Side-chain swaps in a nanobody against a DUF2325 protein

The target is a DUF2325 domain-containing protein from Rhodocyclales, possibly a single domain of it: MEGFDMQAVIVGADRIEGIRSEILRVADQFGIKAIDHWTGRKASESRRQLSRRTGLVVFMCDRANHMLMRNVRKQAEELGIPMVFCRHSATEVRERLDDLSCVRCASQGTATVLRKS

The starting binder is a 117-residue nanobody: QLQLVESGGGLVQAGGSLRLSCTASGSSNVMGWFRQGPGKEREFVASIVVKGGNTYYVDSVKGRFTISRDNAKNTLYLQMNSLKSEDTAVYYCAAGKSRLPNSFAHWGKGTRVTVSS

The site considered here includes the target's N-terminal residues M1 to M6, the loop from R52 to G55, and a helix end and loop from E77 to P82, along with residues around F30 and L100. Numbering runs sequentially along each chain and follows no antibody scheme. All structures are computed, and every verdict on binding is a prediction rather than a measurement.

Each variant is built on the best design so far, called the reference, and compared with it. The first reference is the starting nanobody, which cannot be placed reliably on the target.

Is L to F at binder position 100, where the leucine has no established partner, predicted to bind better, worse or equally well? Worse. The phenylalanine variant cannot be placed either, so no contact explains why a flat ring fares worse than a branched chain.

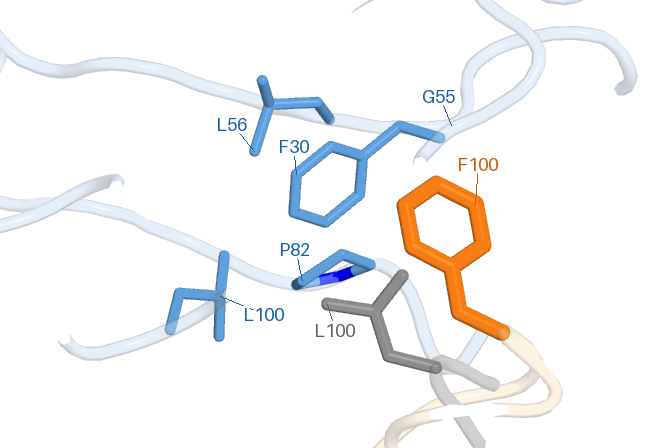
L to F at position 100, with the old side chain gray, the new one orange, and target F30, G55, L56, P82 and L100 blue. These views use one predicted model apiece and draw its polar contacts as dashes; the text goes by what most predictions agree on, which may be fewer bonds.

Does Y to D at binder position 56, whose contacts are also unknown, enhance predicted affinity? No, it diminishes it. An aromatic ring gives way to a short acid, but the pose remains too uncertain to show why that matters.

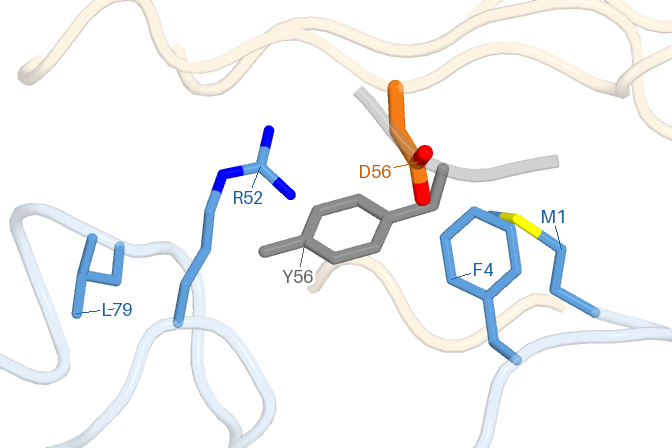
Y to D at position 56, with target M1, F4, R52 and L79.

Would the modelled binder hold more firmly with Y to K at position 56, replacing the same unplaced tyrosine? No, less firmly, and still without a dependable pose. Since both charges fare worse, the cost may lie in losing the tyrosine.

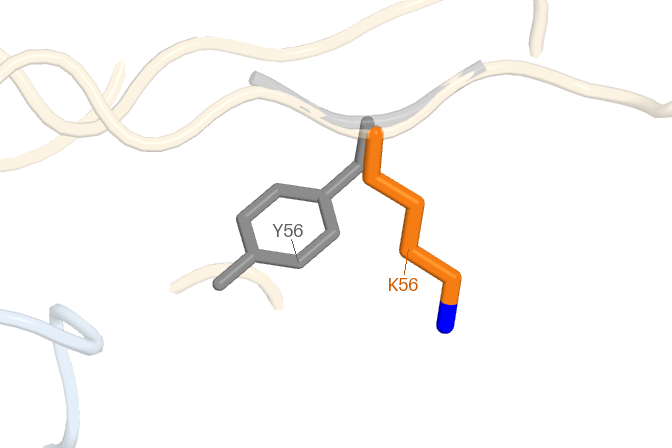
Y to K at position 56, with the old binder laid onto the new pose and no target residue near enough to draw.

Binder R99 and N102 have no assignable contacts. After R to L at position 99 and N to Y at position 102, does predicted binding go down? Yes, it does. Making this third binding loop more hydrophobic produces no settled pose, and the two swaps cannot be judged separately.

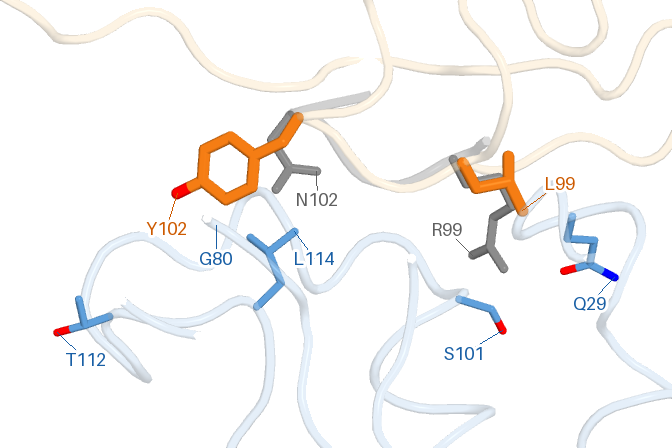
R to L at position 99 and N to Y at position 102, with the old binder laid onto the new pose near target Q29, G80, S101, T112 and L114.

How does V to M at binder position 49, where the valine has no known partner, compare with the reference? It is predicted to bind worse. Methionine is longer and more flexible, but the uncertain placement leaves the cause open.

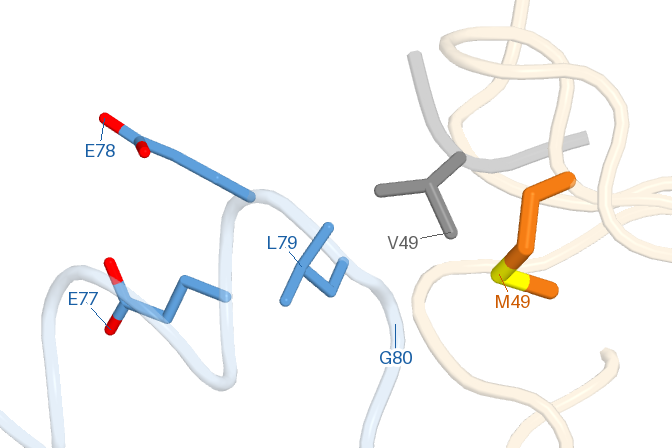
V to M at position 49, with target E77, E78, L79 and G80.

Do V to N at position 49 and F to Y at position 104, both at binder residues without defined contacts, enhance computed affinity? No, it falls. Each adds a polar group to a nonpolar position, and with the pose unresolved, either could be responsible.

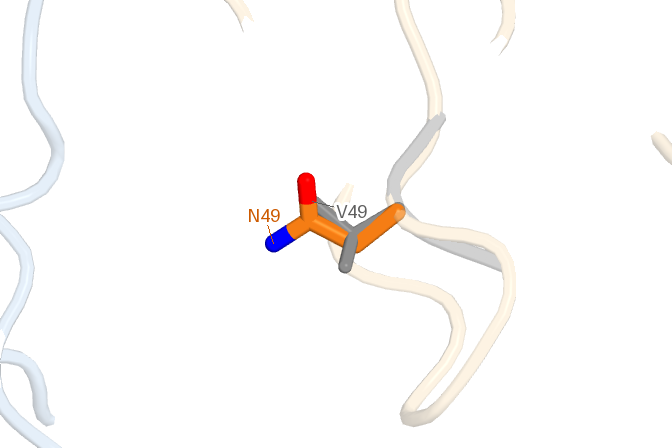
V to N at position 49, with the old binder laid onto the new pose and no target residue within drawing range.

Would R to T at binder position 99, where the arginine's partners are undetermined, give a firmer predicted hold? No, a looser one. Threonine lacks arginine's reach and charge, though there is no trustworthy pose to tie that to a contact.

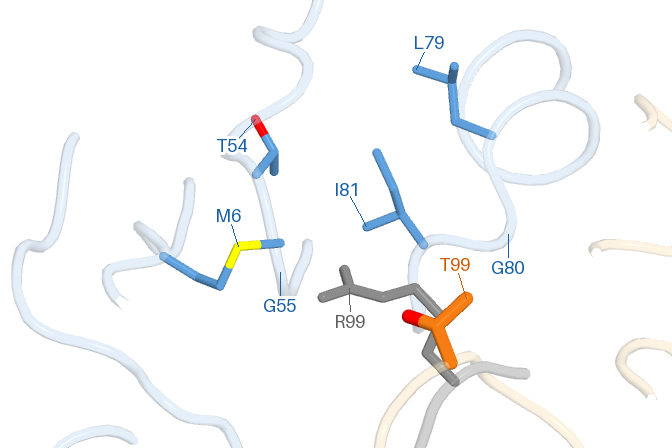
R to T at position 99, with target M6, T54, G55, L79, G80 and I81.

After L to W at binder position 100, again replacing the unplaced leucine, does expected binding drop? Yes, and the pose stays uncertain. Two aromatic replacements now trail leucine, suggesting that rings suit this position poorly.

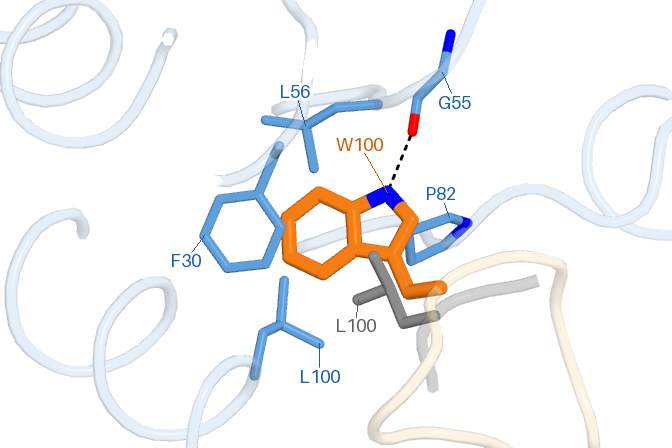
L to W at position 100, with target F30, G55, L56, P82 and L100.

Is V to Y at binder position 49, still without known contacts, better, worse or equivalent in predicted binding? Worse. No reliable contacts emerge, but together with the methionine result, this hints that extra bulk is unwelcome.

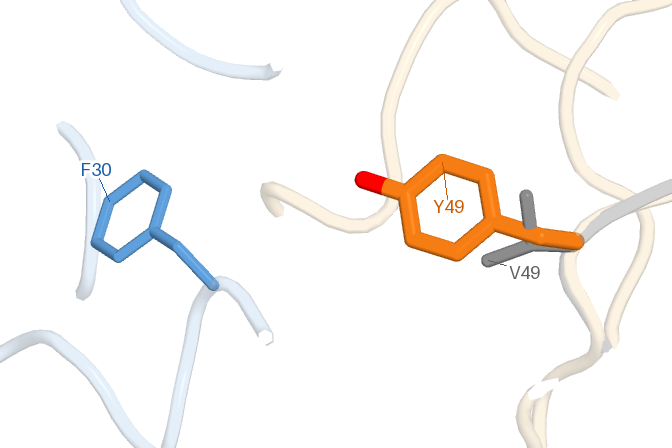
V to Y at position 49, with the old binder laid onto the new pose near target F30.

Do V to A at position 49 and R to K at position 99, replacing two unplaced binder residues, raise predicted affinity? No, they lower it. Alanine stays nonpolar and lysine stays positive, yet the pose is unresolved and neither swap can be singled out. The starting design remains the reference.

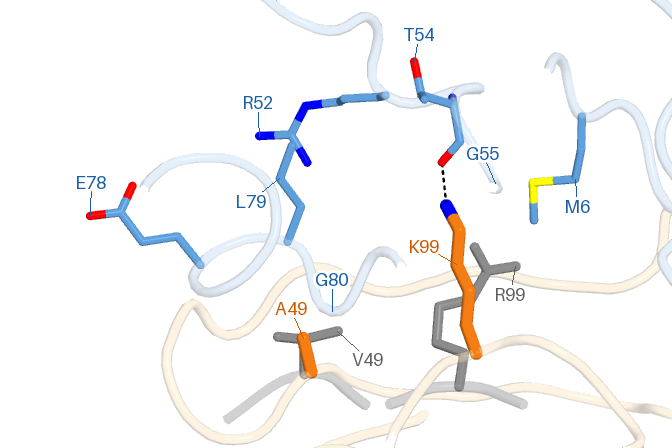
R to K at position 99 and V to A at position 49, with target M6, R52, T54, G55, E78, L79 and G80.

Would the modelled binder hold more firmly with G to S at position 52, where the glycine has no defined contact? Yes, far more firmly, and this variant becomes the reference.

A credible pose now appears, in which binder S52 rests against target E78 and hydrogen-bonds to its backbone. Helix ends often expose backbone groups that a small hydroxyl can reach. Serine is also less flexible than glycine, so it may both anchor and steady its loop.

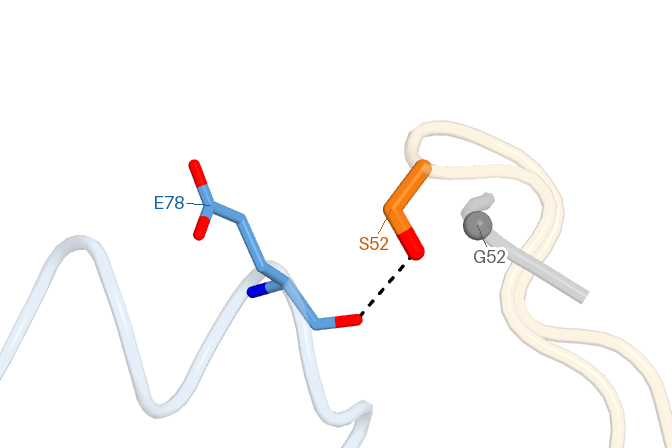
G to S at position 52, with target E78.

While binder S52 holds target E78, binder R99 lies against target M6 and G80, hydrogen-bonds to the T54 backbone, and pairs backbone to backbone with G80. After S to N at position 52 and R to Q at position 99, does predicted binding go down? Yes, steeply. The pose becomes unreliable again, and either swap might have removed an anchor.

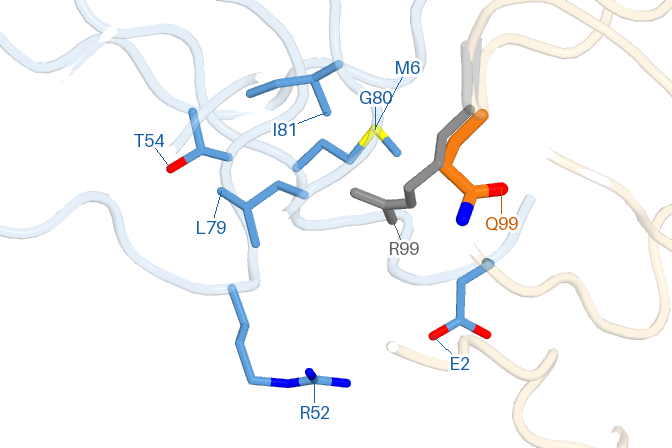
R to Q at position 99, with the double variant laid onto the earlier pose near target E2, M6, R52, T54 and L79 to I81.

How does R to Q at binder position 99 fare alone, replacing the arginine that touches target M6, T54 and G80? Predicted binding is far worse. This swap is enough to unsettle the pose even with S52 present. Glutamine is shorter and neutral, and probably cannot combine arginine's packing with its reach to the target backbone. The effect of asparagine at position 52 remains unknown.

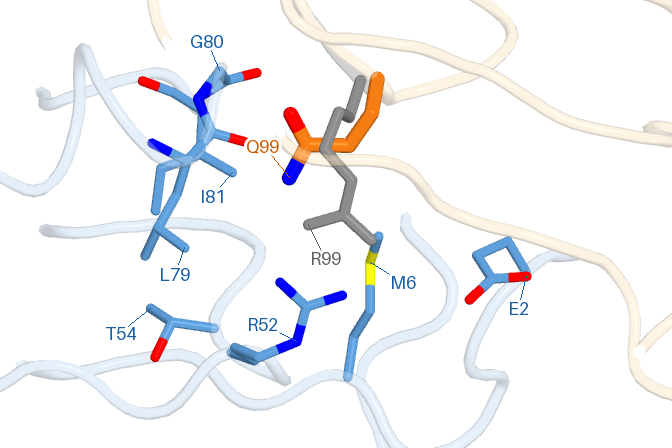
R to Q at position 99, with the single variant laid onto the earlier pose near target E2, M6, R52, T54 and L79 to I81.

Binder N54 hydrogen-bonds to the backbone of target E78, and binder A105 just grazes target Q108. Do N to Q at position 54 and A to I at position 105 enhance predicted affinity? Yes, and both swaps pass into the new reference.

Binder Q54 hydrogen-bonds to target R52 and leans on L79, while binder I105 only brushes target A106. The pose shifts, bringing binder S98 against target P82 and adding hydrogen bonds from binder Y56 and R99 to the backbones of target L79 and R52, respectively. Glutamine's extra reach may help, but the gain belongs to the pair.

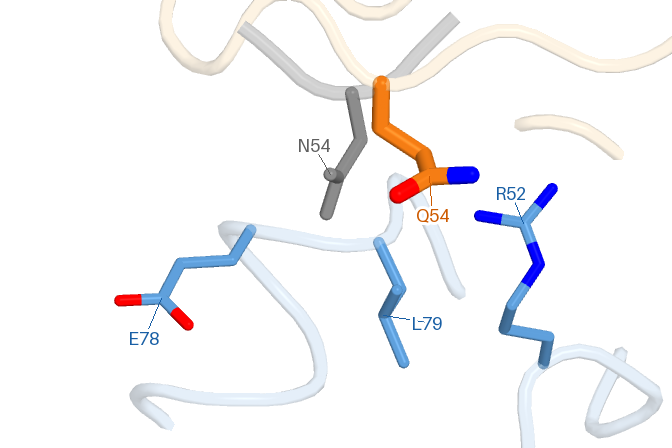
N to Q at position 54, with target R52, E78 and L79.

Binder V49 sits against target G80. Would V to I at position 49 give a firmer predicted hold? No, a far weaker one, with no dependable pose. Glycine has no side chain, so the valine meets the target's backbone directly, where there may be no room for even one more carbon.

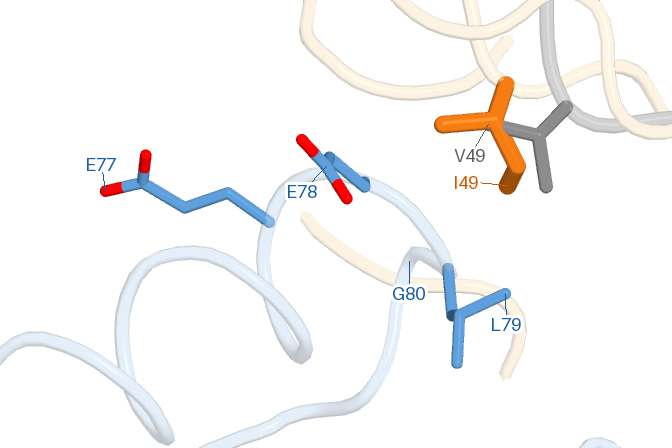
V to I at position 49, with target E77, E78, L79 and G80.

Binder Y56 hydrogen-bonds to the backbone of target L79. After Y to G at position 56, does computed binding fall? Yes, sharply, and the binder can no longer be placed with confidence. Glycine joins aspartate and lysine in falling short, plausibly because none can present a hydrogen-bonding group at the end of a rigid ring.

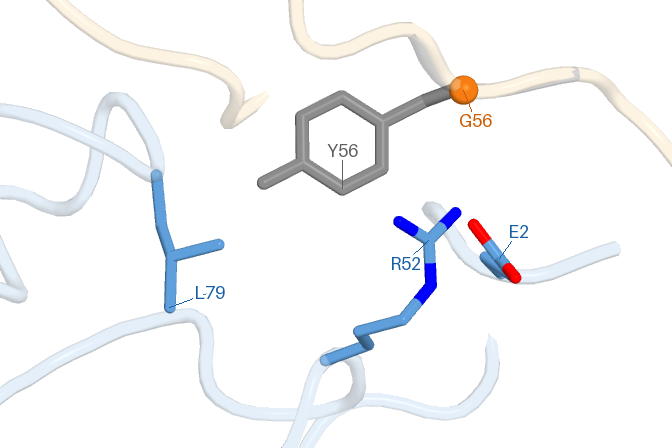
Y to G at position 56, with the variant laid onto the earlier pose near target E2, R52 and L79.

Binder Q54 hydrogen-bonds to target R52 and touches L79. Is Q to Y at position 54 predicted to be better, worse or equivalent? Far better, and it becomes the reference.

The tyrosine keeps both interactions and also packs against target R52. A ring offers a broad face to arginine and leucine side chains, which probably explains part of the gain. The pose moves too, setting binder F34 against target M1 and F4, although it brings binder E41 close to the likewise negative target E2.

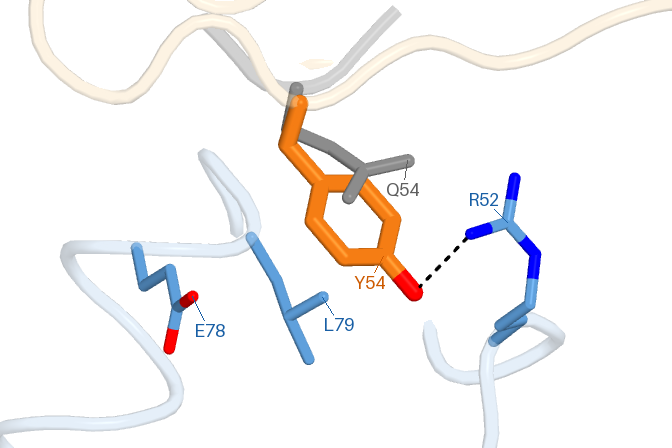
Q to Y at position 54, with target R52, E78 and L79.

Binder N102 rests on target F30 and hydrogen-bonds to the backbone of target L100. Does N to W at position 102 enhance predicted affinity? No, it greatly diminishes it.

The tryptophan touches target Q29, F30 and S101, but the hydrogen bond is gone and the pose shifts. Binder R99 gains packing with target G80, and binder L100 with target M6 and G55. Meanwhile binder F34 leaves target M1 and F4, and binder E41 moves away from target E2. The lost bond and N-terminal packing seem to outweigh both the new contacts and the eased repulsion.

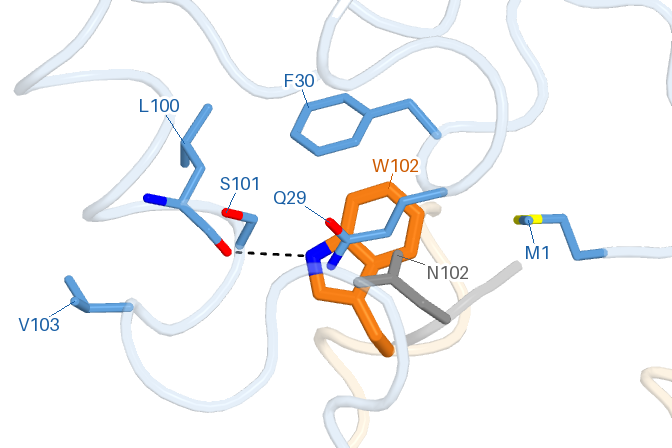
N to W at position 102, with target M1, Q29, F30, L100, S101 and V103.

The best design overall carries G to S at position 52, N to Y at position 54 (by way of Q), and A to I at position 105. It has a confidently modelled interface and is predicted to bind far better than the start.

Its sequence is: QLQLVESGGGLVQAGGSLRLSCTASGSSNVMGWFRQGPGKEREFVASIVVKSGYTYYVDSVKGRFTISRDNAKNTLYLQMNSLKSEDTAVYYCAAGKSRLPNSFIHWGKGTRVTVSS

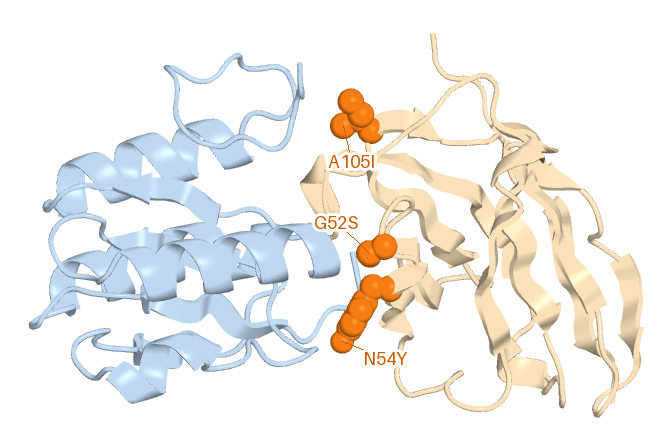
The whole final complex, with the target pale blue, the binder pale orange and the side chains that differ from the start as orange spheres.

Against this target, the predictions favor hydrogen bonds to exposed backbone, surrounded by closely fitted packing. Around target E78 to G80 and R52, that means a small hydroxyl at binder position 52, a compact valine at 49, and tyrosines at 54 and 56. They also favor a long arginine at binder position 99, reaching the backbones of target R52 and T54, and a small amide at 102, bonding to the backbone of target L100.

Nonpolar contacts complete the modelled interface. Binder L100 and P101 cover target F30, binder F34, F44 and W107 meet the target's N-terminus, and binder R42 and F44 pair backbones with target E2. Binder I105 touches target V103, though its separate contribution is untested.

The predictions argue against larger side chains at binder position 49, glycine at 52, a charge or glycine at 56, shorter neutral residues at 99, aromatic rings at 100 and tryptophan at 102. The evidence on position 100 and on charges at 56 is less secure, since it comes only from designs with no reliable pose.